# Nanobody edits against a DUF2845 domain-containing protein

The target is a DUF2845 domain-containing protein from Pseudomonadota.

Target sequence: MPILFCVAIVSVAHAQGRSLPAGALREGTLANEKLIRDAKIGVAAKVAVLGCSKPETLQPFVLAAPTGKIGSRHWKEQWVIGGCGKTYPITIDFMEDGQNAAIWTIRDR

Starting nanobody, numbered sequentially rather than by an antibody scheme: EVQLVESGGGLVQPGGSLRLSCAASGGTLSTYSIGWFRQAPGKEREFVAAIFDSGSYTAYADSVKGRFTISADNSKNTAYLQMNSLKPEDTAVYYCAKFSADFSYDWGQGTLVTVSS

In silico complex, binder last:
């Protein structure tokens, strides 16, 4: 799904969740279904390196809105992964690849 | 239900190489993401490597980068882990796993790799 104008609009005023992580703009993700599925593999890998191979929940937050030209925009999210009795905040950079898809990179910090 | 079967484990000297295979049945590999994990005695299972979308993305644990290579052959419905420059700390049971969009894993039964003089 394109990230466009989604005025979806939503209710922006209703970015509820308990509290937003420091620096988060709102709860949710701008990634489409394929990108979410792709990035979950890397997030599962990172969480496993941190000591948990049983991730259970994912709560995404937008940290930085998309900037750049269409086709090469980039944005940043933090996915808070719950599992093994703990939570793991994972920062992910997303960037469009110019081919109507996007790539993702997990930040070490 | 997808079933995963690992093979290729064995005893090898430090500095040696092994290639592990993960054969999938009950579905095609091109609809999965495959990861390799390992568990040494008394330790938690840890991530080793993952491959997605026929190799358009791969990831490695820092401890194996440069030594291990994950690949897939979708025509054989099989993923591979090439392990080079093996060290005693690589000794573990190696598992392949299928990741799905519901954030779950299907695990194989494991194959033992022992790196010892």
């Amino acid at each position: 799904m394109p990230i466009l104008f989604c005025v979806a609009i939503v209710s922006v005023a209703h970015a509820q969740g308990r509290s937003l992580p420091a620096g988060a703009l709102r709860e949710g993700t701008l990634a489409n279904e394929k990108l979410i599925r792709d990035a979950k593999i890397g997030v599962a890998a990172k969480v496993a390196v941190l000591g948990c191979s049983k991730p259970e929940t994912l709560q995404p937050f937008v940290l930085a809105a998309p900037t750049g030209k269409i086709g090469s925009r980039h944005w940043k999210e933090q996915w808070v992964i719950g599992g093994c009795g703990k939570t793991y905040p994972i920062t992910i950079d997303f960037m469009e690849d110019g081919q109507n898809a996007a790539i993702w990179t997990i930040r070490d910090r | 239900e997808v079933q995963l079967v690992e093979s290729g484990g064995g005893l090898v000297q430090p500095g040696g190489s092994l290639r592990l295979s993960c054969a999938a049945s009950g579905g095609t590999l091109s609809t999965y993401s495959i990861g390799w994990f390992r568990q040494a005695p008394g330790k938690e299972r840890e991530f080793v490597a993952a491959i997605f979308d026929s190799g358009s993305y791969t990831a490695y644990a820092d401890s194996v980068k440069g030594r291990f290579t994950i690949s897939a052959d979708n025509s054989k419905n099989t993923a591979y882990l090439q392990m080079n420059s093996l060290k005693p700390e690589d000794t573990a049971v190696y598992y392949c796993a299928k990741f799905s969009a519901d954030f779950s894993y299907d695990w194989g039964q494991g194959t033992l790799v022992t790196v010892s003089s």

All structures and binding effects described here, however plausible, are computed and have not been measured.

## 1. D102→Y

Binder D102 lies in CDR3, and its contacts are unknown because the starting design has no reliable pose. With D102→Y, predicted binding deteriorates versus the start. The candidate cannot be placed reliably either, so contacts offer no explanation. The starting sequence remains the working design.

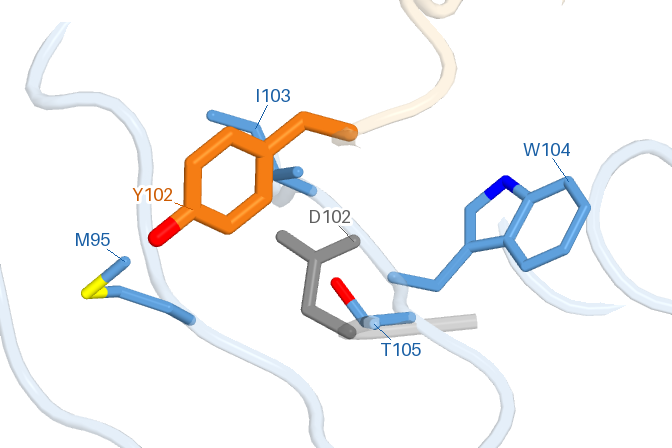
D102→Y in superposed models near target M95, I103, W104 and T105, with the old side chain gray, the new one orange and target residues blue. Dashes in these pictures mark polar contacts in a single prediction; the description keeps to bonds found in a majority of the models.

## 2. G55→R + F103→W

Binder G55 (CDR2) and F103 (CDR3) likewise have no assignable contacts. The double variant is predicted to bind the target better and becomes the working design.

A defined pose emerges. R55 lies against target W104 and hydrogen-bonds to its backbone. Binder W103 contacts target K40, P55, E56, T57, L58 and I81 and hydrogen-bonds to the K40 backbone. Tryptophan's broad ring and NH donor plausibly suit this site, although either edit could contribute.

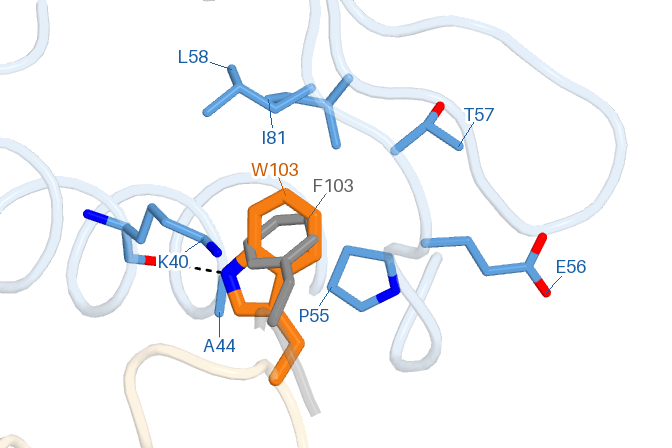
F103→W among target K40, P55, E56, T57, L58 and I81.

## 3. S100→G + A101→G

In CDR3, S100 grazes target I41, while A101 rests on target R37 and makes a backbone hydrogen bond to target K40. If both become glycine, the predicted verdict is impairment. No reliable pose remains, perhaps because adjacent glycines loosen the loop, and the pair is dropped.

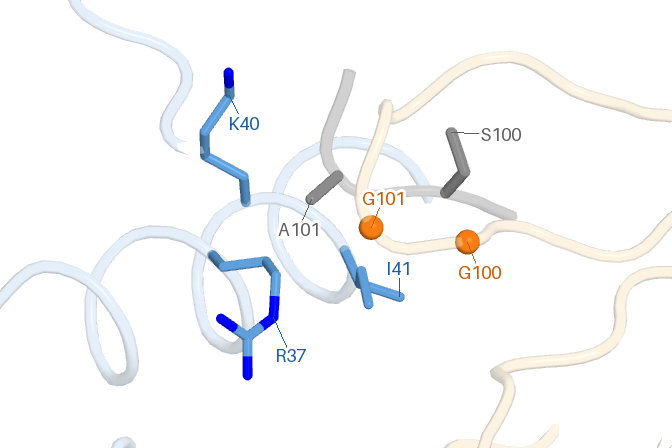
S100→G + A101→G, superposed near target R37, K40 and I41.

## 4. F52→I

Binder F52, in CDR2, contacts target G42, A45 and W104. When isoleucine is introduced, the modelled complex is far tighter, and the edit is carried forward.

I52 keeps target A45 and W104 and trades G42 for I41. Binder F37 also gains contact with target S53, and binder Y105 with target P55. A compact, branched side chain may fit this helix face better than a ring, letting the rest of the binder settle.

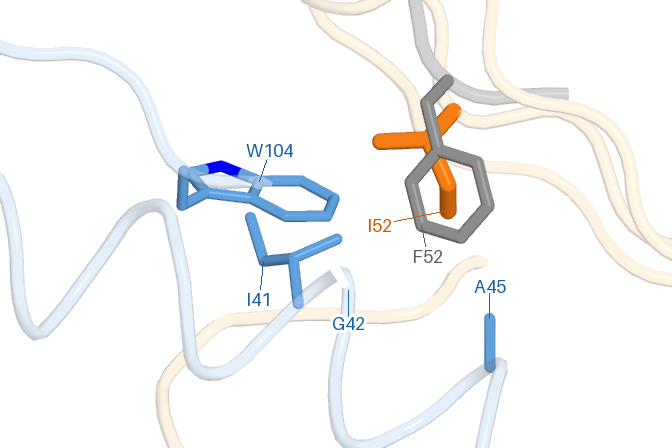
F52→I beside target I41, G42, A45 and W104.

## 5. S100→D

Binder S100 only brushes target I41. Assuming it becomes aspartate, the complex is expected to be about as stable as before. D100 is equally peripheral, which probably explains why the charge is tolerated, although binder I52 loses target A45. The edit is not kept.

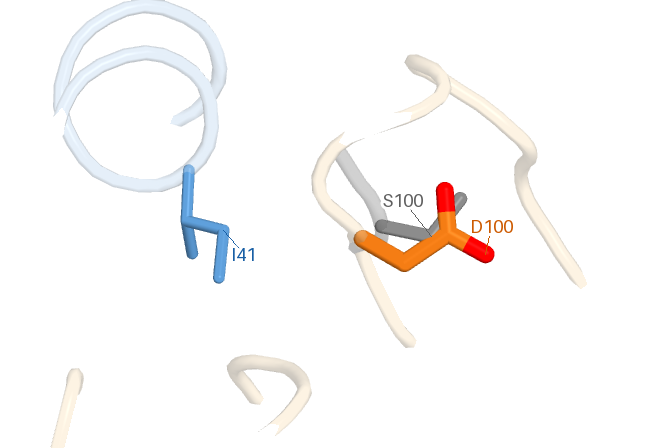
S100→D near target I41.

## 6. S104→D

Binder S104, in CDR3, has no persistent target contact. With S104→D, predicted binding holds roughly steady. D104 also stays clear of the target, suggesting that its charge has little to act on. Binder Y105 loses target P55, and the working design is unchanged.

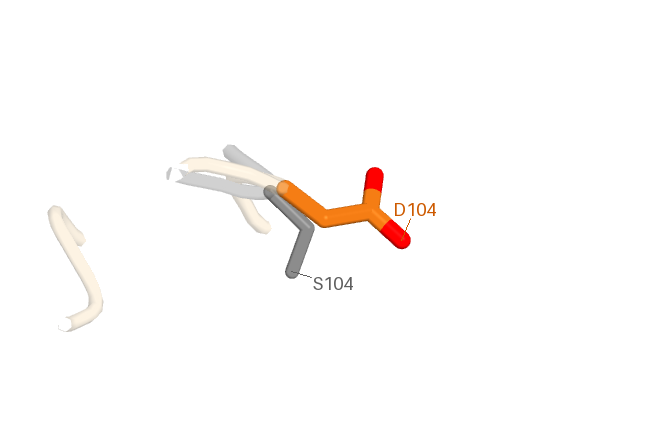
S104→D, with no target residue close enough to draw.

## 7. W103→I

Binder W103 spans target K40, P55 to L58 and I81, and hydrogen-bonds to the K40 backbone. The W103→I variant is predicted to bind far worse and is discarded.

I103 retains target K40, P55, T57 and L58 but loses E56, I81 and the hydrogen bond. Binder A101 also loses its bond to K40. New contacts from binder F99 to target A48 and binder Y105 to target A44, including a backbone hydrogen bond, do not compensate. Hydrophobicity alone appears insufficient without tryptophan's reach and donor.

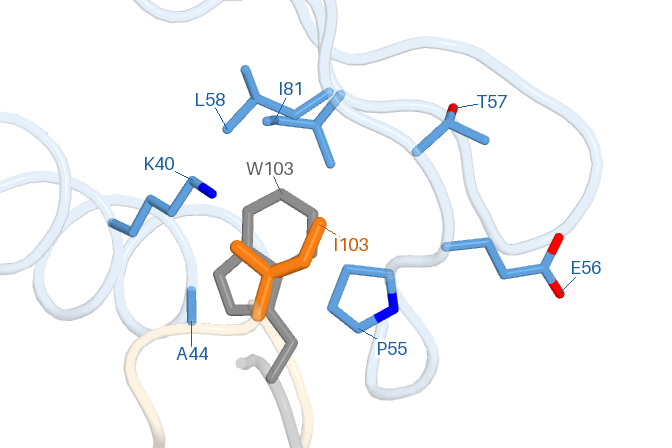
W103→I among target K40, P55, E56, T57, L58 and I81.

## 8. A101→E + Y105→F

Binder A101 contacts target R37 and bonds through its backbone to target K40, while Y105, also in CDR3, lies on target S53 and P55. If both edits are introduced, the computed verdict is impairment, and neither is kept.

E101 preserves those contacts and adds target I41, but forms no salt bridge. F105 exchanges target P55 for A44, and binder I52 picks up target G42. Either the unpaired charge or the missing hydroxyl could be responsible.

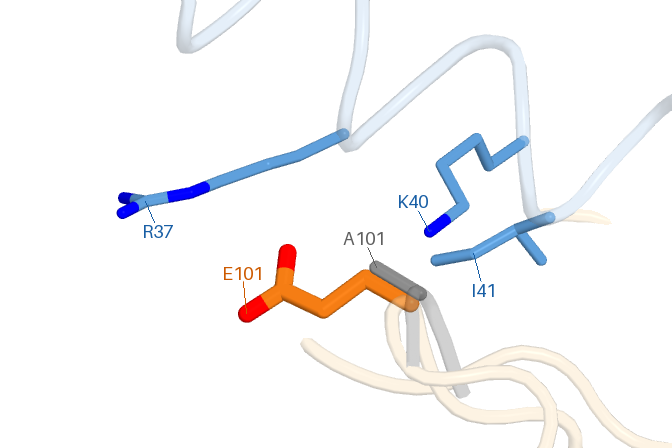
A101→E beside target R37, K40 and I41.

## 9. S100→D + S104→E

Binder S100 grazes target I41, and S104 makes no lasting contact. When both become acidic, the modelled complex is essentially no different, so the serines stay.

Neither new side chain engages the target further, consistent with tolerant, peripheral positions. Elsewhere, binder Y57 gains target W104 and binder F99 gains target I41, while binder I52 loses target A45.

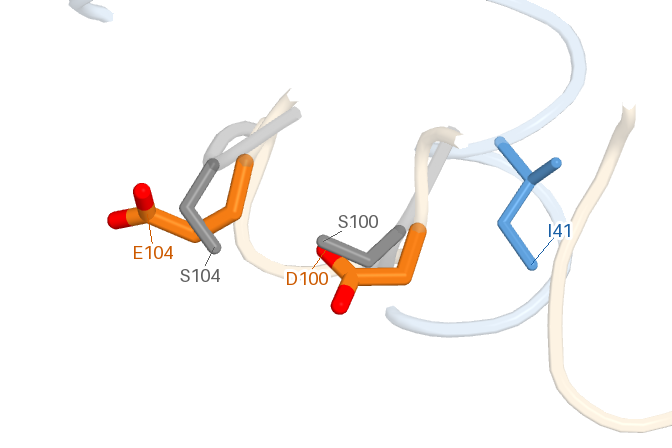
S100→D + S104→E, with target I41.

## 10. F99→M

Binder F99, in CDR3, sits against target A45. Assuming the binder acquires methionine here, the complex is predicted to be about equally stable, and the edit is not adopted.

M99 covers target A44 and A45, and binder Y57 gains target W104, but binder F37 loses target A48 and binder Y105 loses target P55. This alanine-rich surface seems to accept either nonpolar side chain.

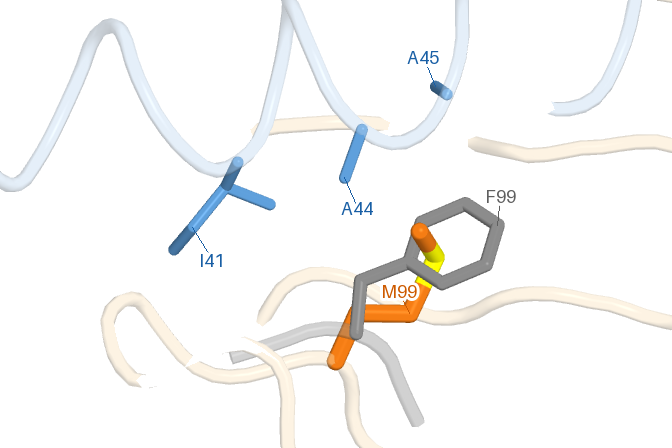
F99→M facing target I41, A44 and A45.

## 11. A50→M + F99→W

Binder A50, in CDR2, skims target A45, which F99 also contacts. With both enlarged, predicted binding deteriorates versus the working design, which is retained.

M50 and W99 both press on A45, while binder I52 loses that residue and binder F37 loses target A48. The combined bulk may hold neighbouring side chains off the helix.

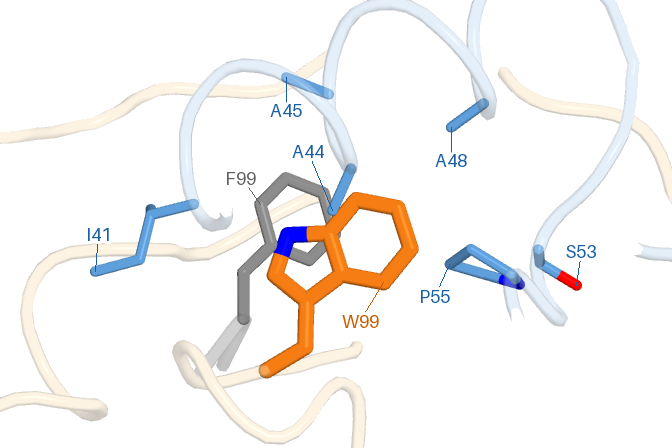
F99→W facing target I41, A44, A45 and A48.

## 12. Y105→E

Binder Y105 rests on target S53 and P55. The Y105→E variant is expected to bind far worse and is set aside.

The pose shifts, E105 makes only glancing contact with target S53, and binder F37 loses that residue. Glutamate probably replaces the ring's packing poorly and offers no donor to the backbone carbonyls of this target loop.

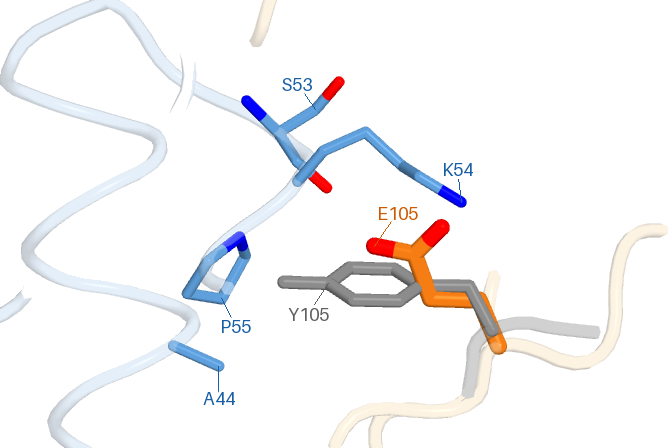
Y105→E near target A44, S53, K54 and P55.

## 13. A50→W + R55→Y

Binder A50 lightly touches target A45, and R55 now lies against target I103. If both become aromatic, the predicted verdict is impairment, and the pair is dropped.

W50 contacts target A45 and Y55 contacts target W104. Binder I52 and F99 both lose A45, with F99 gaining target I41, and binder F37 loses target A48. This resembles the crowding inferred in candidate 11, though removing the arginine may also matter.

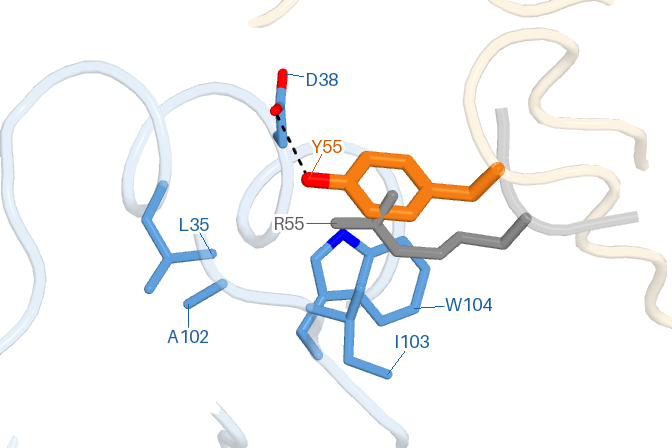
R55→Y near target A102, I103 and W104.

## 14. I52→W + Y105→H

Binder I52 contacts target I41, A45 and W104, and Y105 contacts target S53 and P55. When both edits are introduced, the computed complex is far weaker, and neither is kept.

W52 touches target G42 instead of I41, as the original phenylalanine did. H105 only brushes target A44 and S53. A poorly fitting ring at 52 and reduced packing at 105 are both plausible causes.

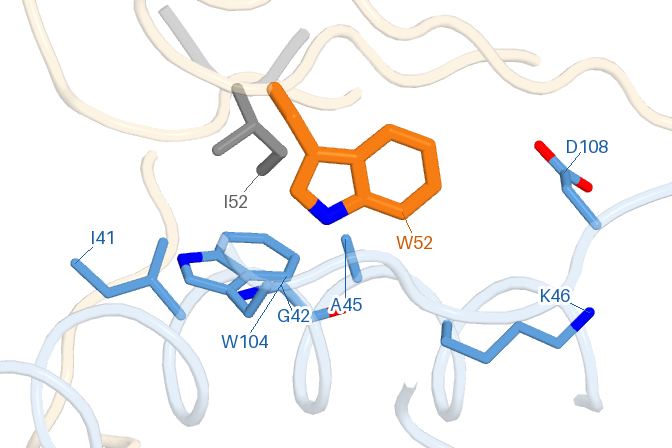
I52→W beside target I41, G42, A45 and W104.

## 15. Y32→F + Y105→K

Binder Y32, in CDR1, has no stable target contact, whereas Y105 lies on target S53 and P55. Assuming the binder acquires both edits, the complex is predicted to be more stable. This candidate becomes the working design.

F32 still makes no steady contact, while K105 hydrogen-bonds to the backbone of target S53. Binder Y57 gains target W104, although binder F37 loses target A48 and S53. Lysine's long, flexible donor may suit this loop, but an indirect contribution from F32 cannot be excluded.

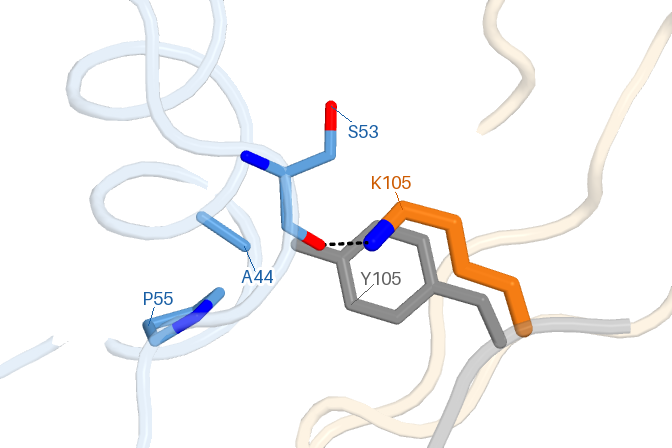
Y105→K near target A44, S53 and P55.

## 16. W103→R + K105→N

Binder W103 bonds to the backbone of target K40 and covers the patch around target L58, while K105 bonds to the backbone of target S53. With both replaced, predicted binding deteriorates sharply, and the pair is discarded.

The pose becomes uncertain. Arginine may fit the partly nonpolar site poorly, and asparagine may be too short to reach S53, but their effects cannot be separated.

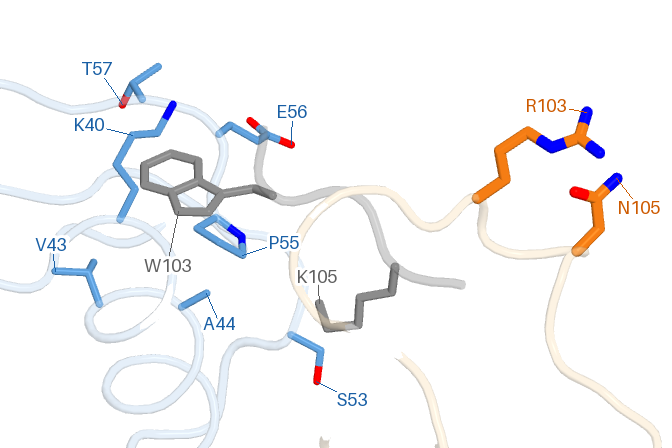
W103→R + K105→N, superposed near target K40, S53, P55, E56 and T57.

## 17. A50→S + A101→L

Binder A50 grazes target A45, while A101 contacts target R37 and I41 and bonds through its backbone to target K40. The double variant is predicted to bind far worse and is not retained.

No dependable pose is available to explain this. Leucine might crowd the helix, or serine might be poorly accommodated beside a nonpolar surface.

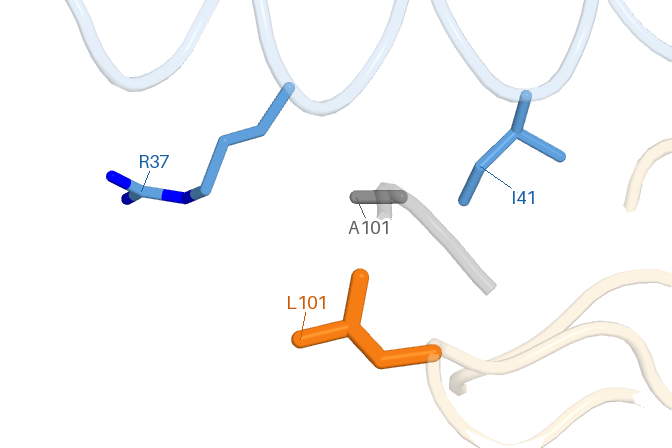
A101→L, superposed near target R37 and I41.

## 18. Y57→A

Binder Y57, in CDR2, lies against target W104. If alanine is introduced, the computed verdict is severe impairment, so tyrosine stays. This single edit leaves no reliable pose, suggesting that the ring helps seat CDR2 against the target tryptophan.

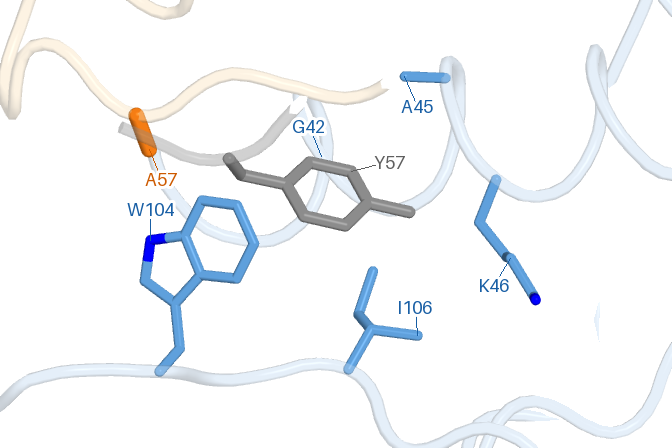
Y57→A, with target G42, A45, K46, W104 and I106.

## 19. Y57→R + A101→D

Binder Y57 contacts target W104, and A101 contacts target R37 and I41, with a backbone bond to target K40. When both become charged, the modelled complex is far weaker, and the working design stands.

R57 contacts target T105, hydrogen-bonds to the target I106 backbone and forms a salt bridge with target D108. D101 keeps alanine's contacts and adds a salt bridge to target R37. Binder F32 gains target D38, I41 and W104, but binder I52 loses I41 and W104, and position 57 no longer covers W104. The salt bridges apparently cannot repay this disrupted packing.

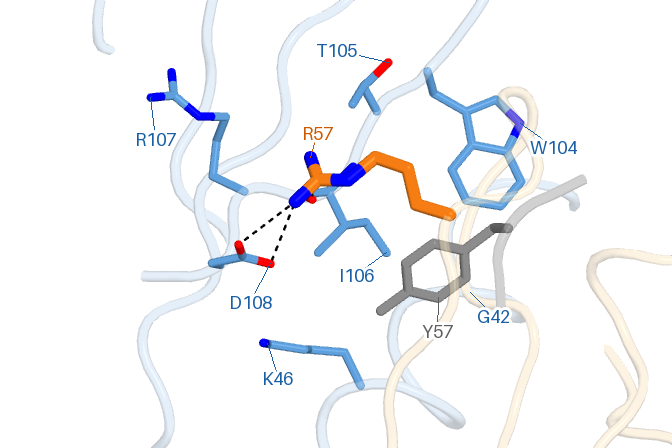
Y57→R near target W104, T105, I106 and D108.

## What the predictions favor

The best design overall is candidate 15, carrying Y32→F + F52→I + G55→R + F103→W + Y105→K. It is predicted to bind far better than the start, and its modelled interface is moderately confident.

Final sequence: EVQLVESGGGLVQPGGSLRLSCAASGGTLSTFSIGWFRQAPGKEREFVAAIIDSRSYTAYADSVKGRFTISADNSKNTAYLQMNSLKPEDTAVYYCAKFSADWSKDWGQGTLVTVSS

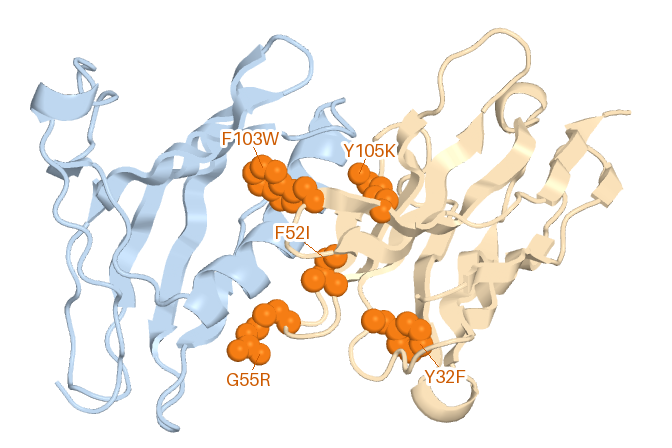
The whole final complex, with the target pale blue, the binder pale orange and side chains that differ from the start as orange spheres.

The predictions favor close nonpolar packing along the target helix from R37 to V49, supported by hydrogen bonds to the target backbone. Single edits give the clearest support for three binder residues: W103, a large ring with a donor, between target K40 and I81; compact I52 against target I41, A45 and W104; and aromatic Y57 on target W104.

Around these, binder F47 covers target A48 and V49, and position 99 accepts phenylalanine or methionine against target A44 and A45. Binder R55 on target I103 and K105 at the target S53 backbone belong to favorable pairs, so their individual contributions remain uncertain. Alanine is the best-supported choice at binder 50 and 101, although replacements there are tested only in pairs. Binder 100 and 104 tolerate acidic residues without predicted gain.

The models argue against shrinking binder W103 or Y57, placing a ring at 52 or glutamate at 105, crowding target A45, and trading nonpolar packing for salt bridges.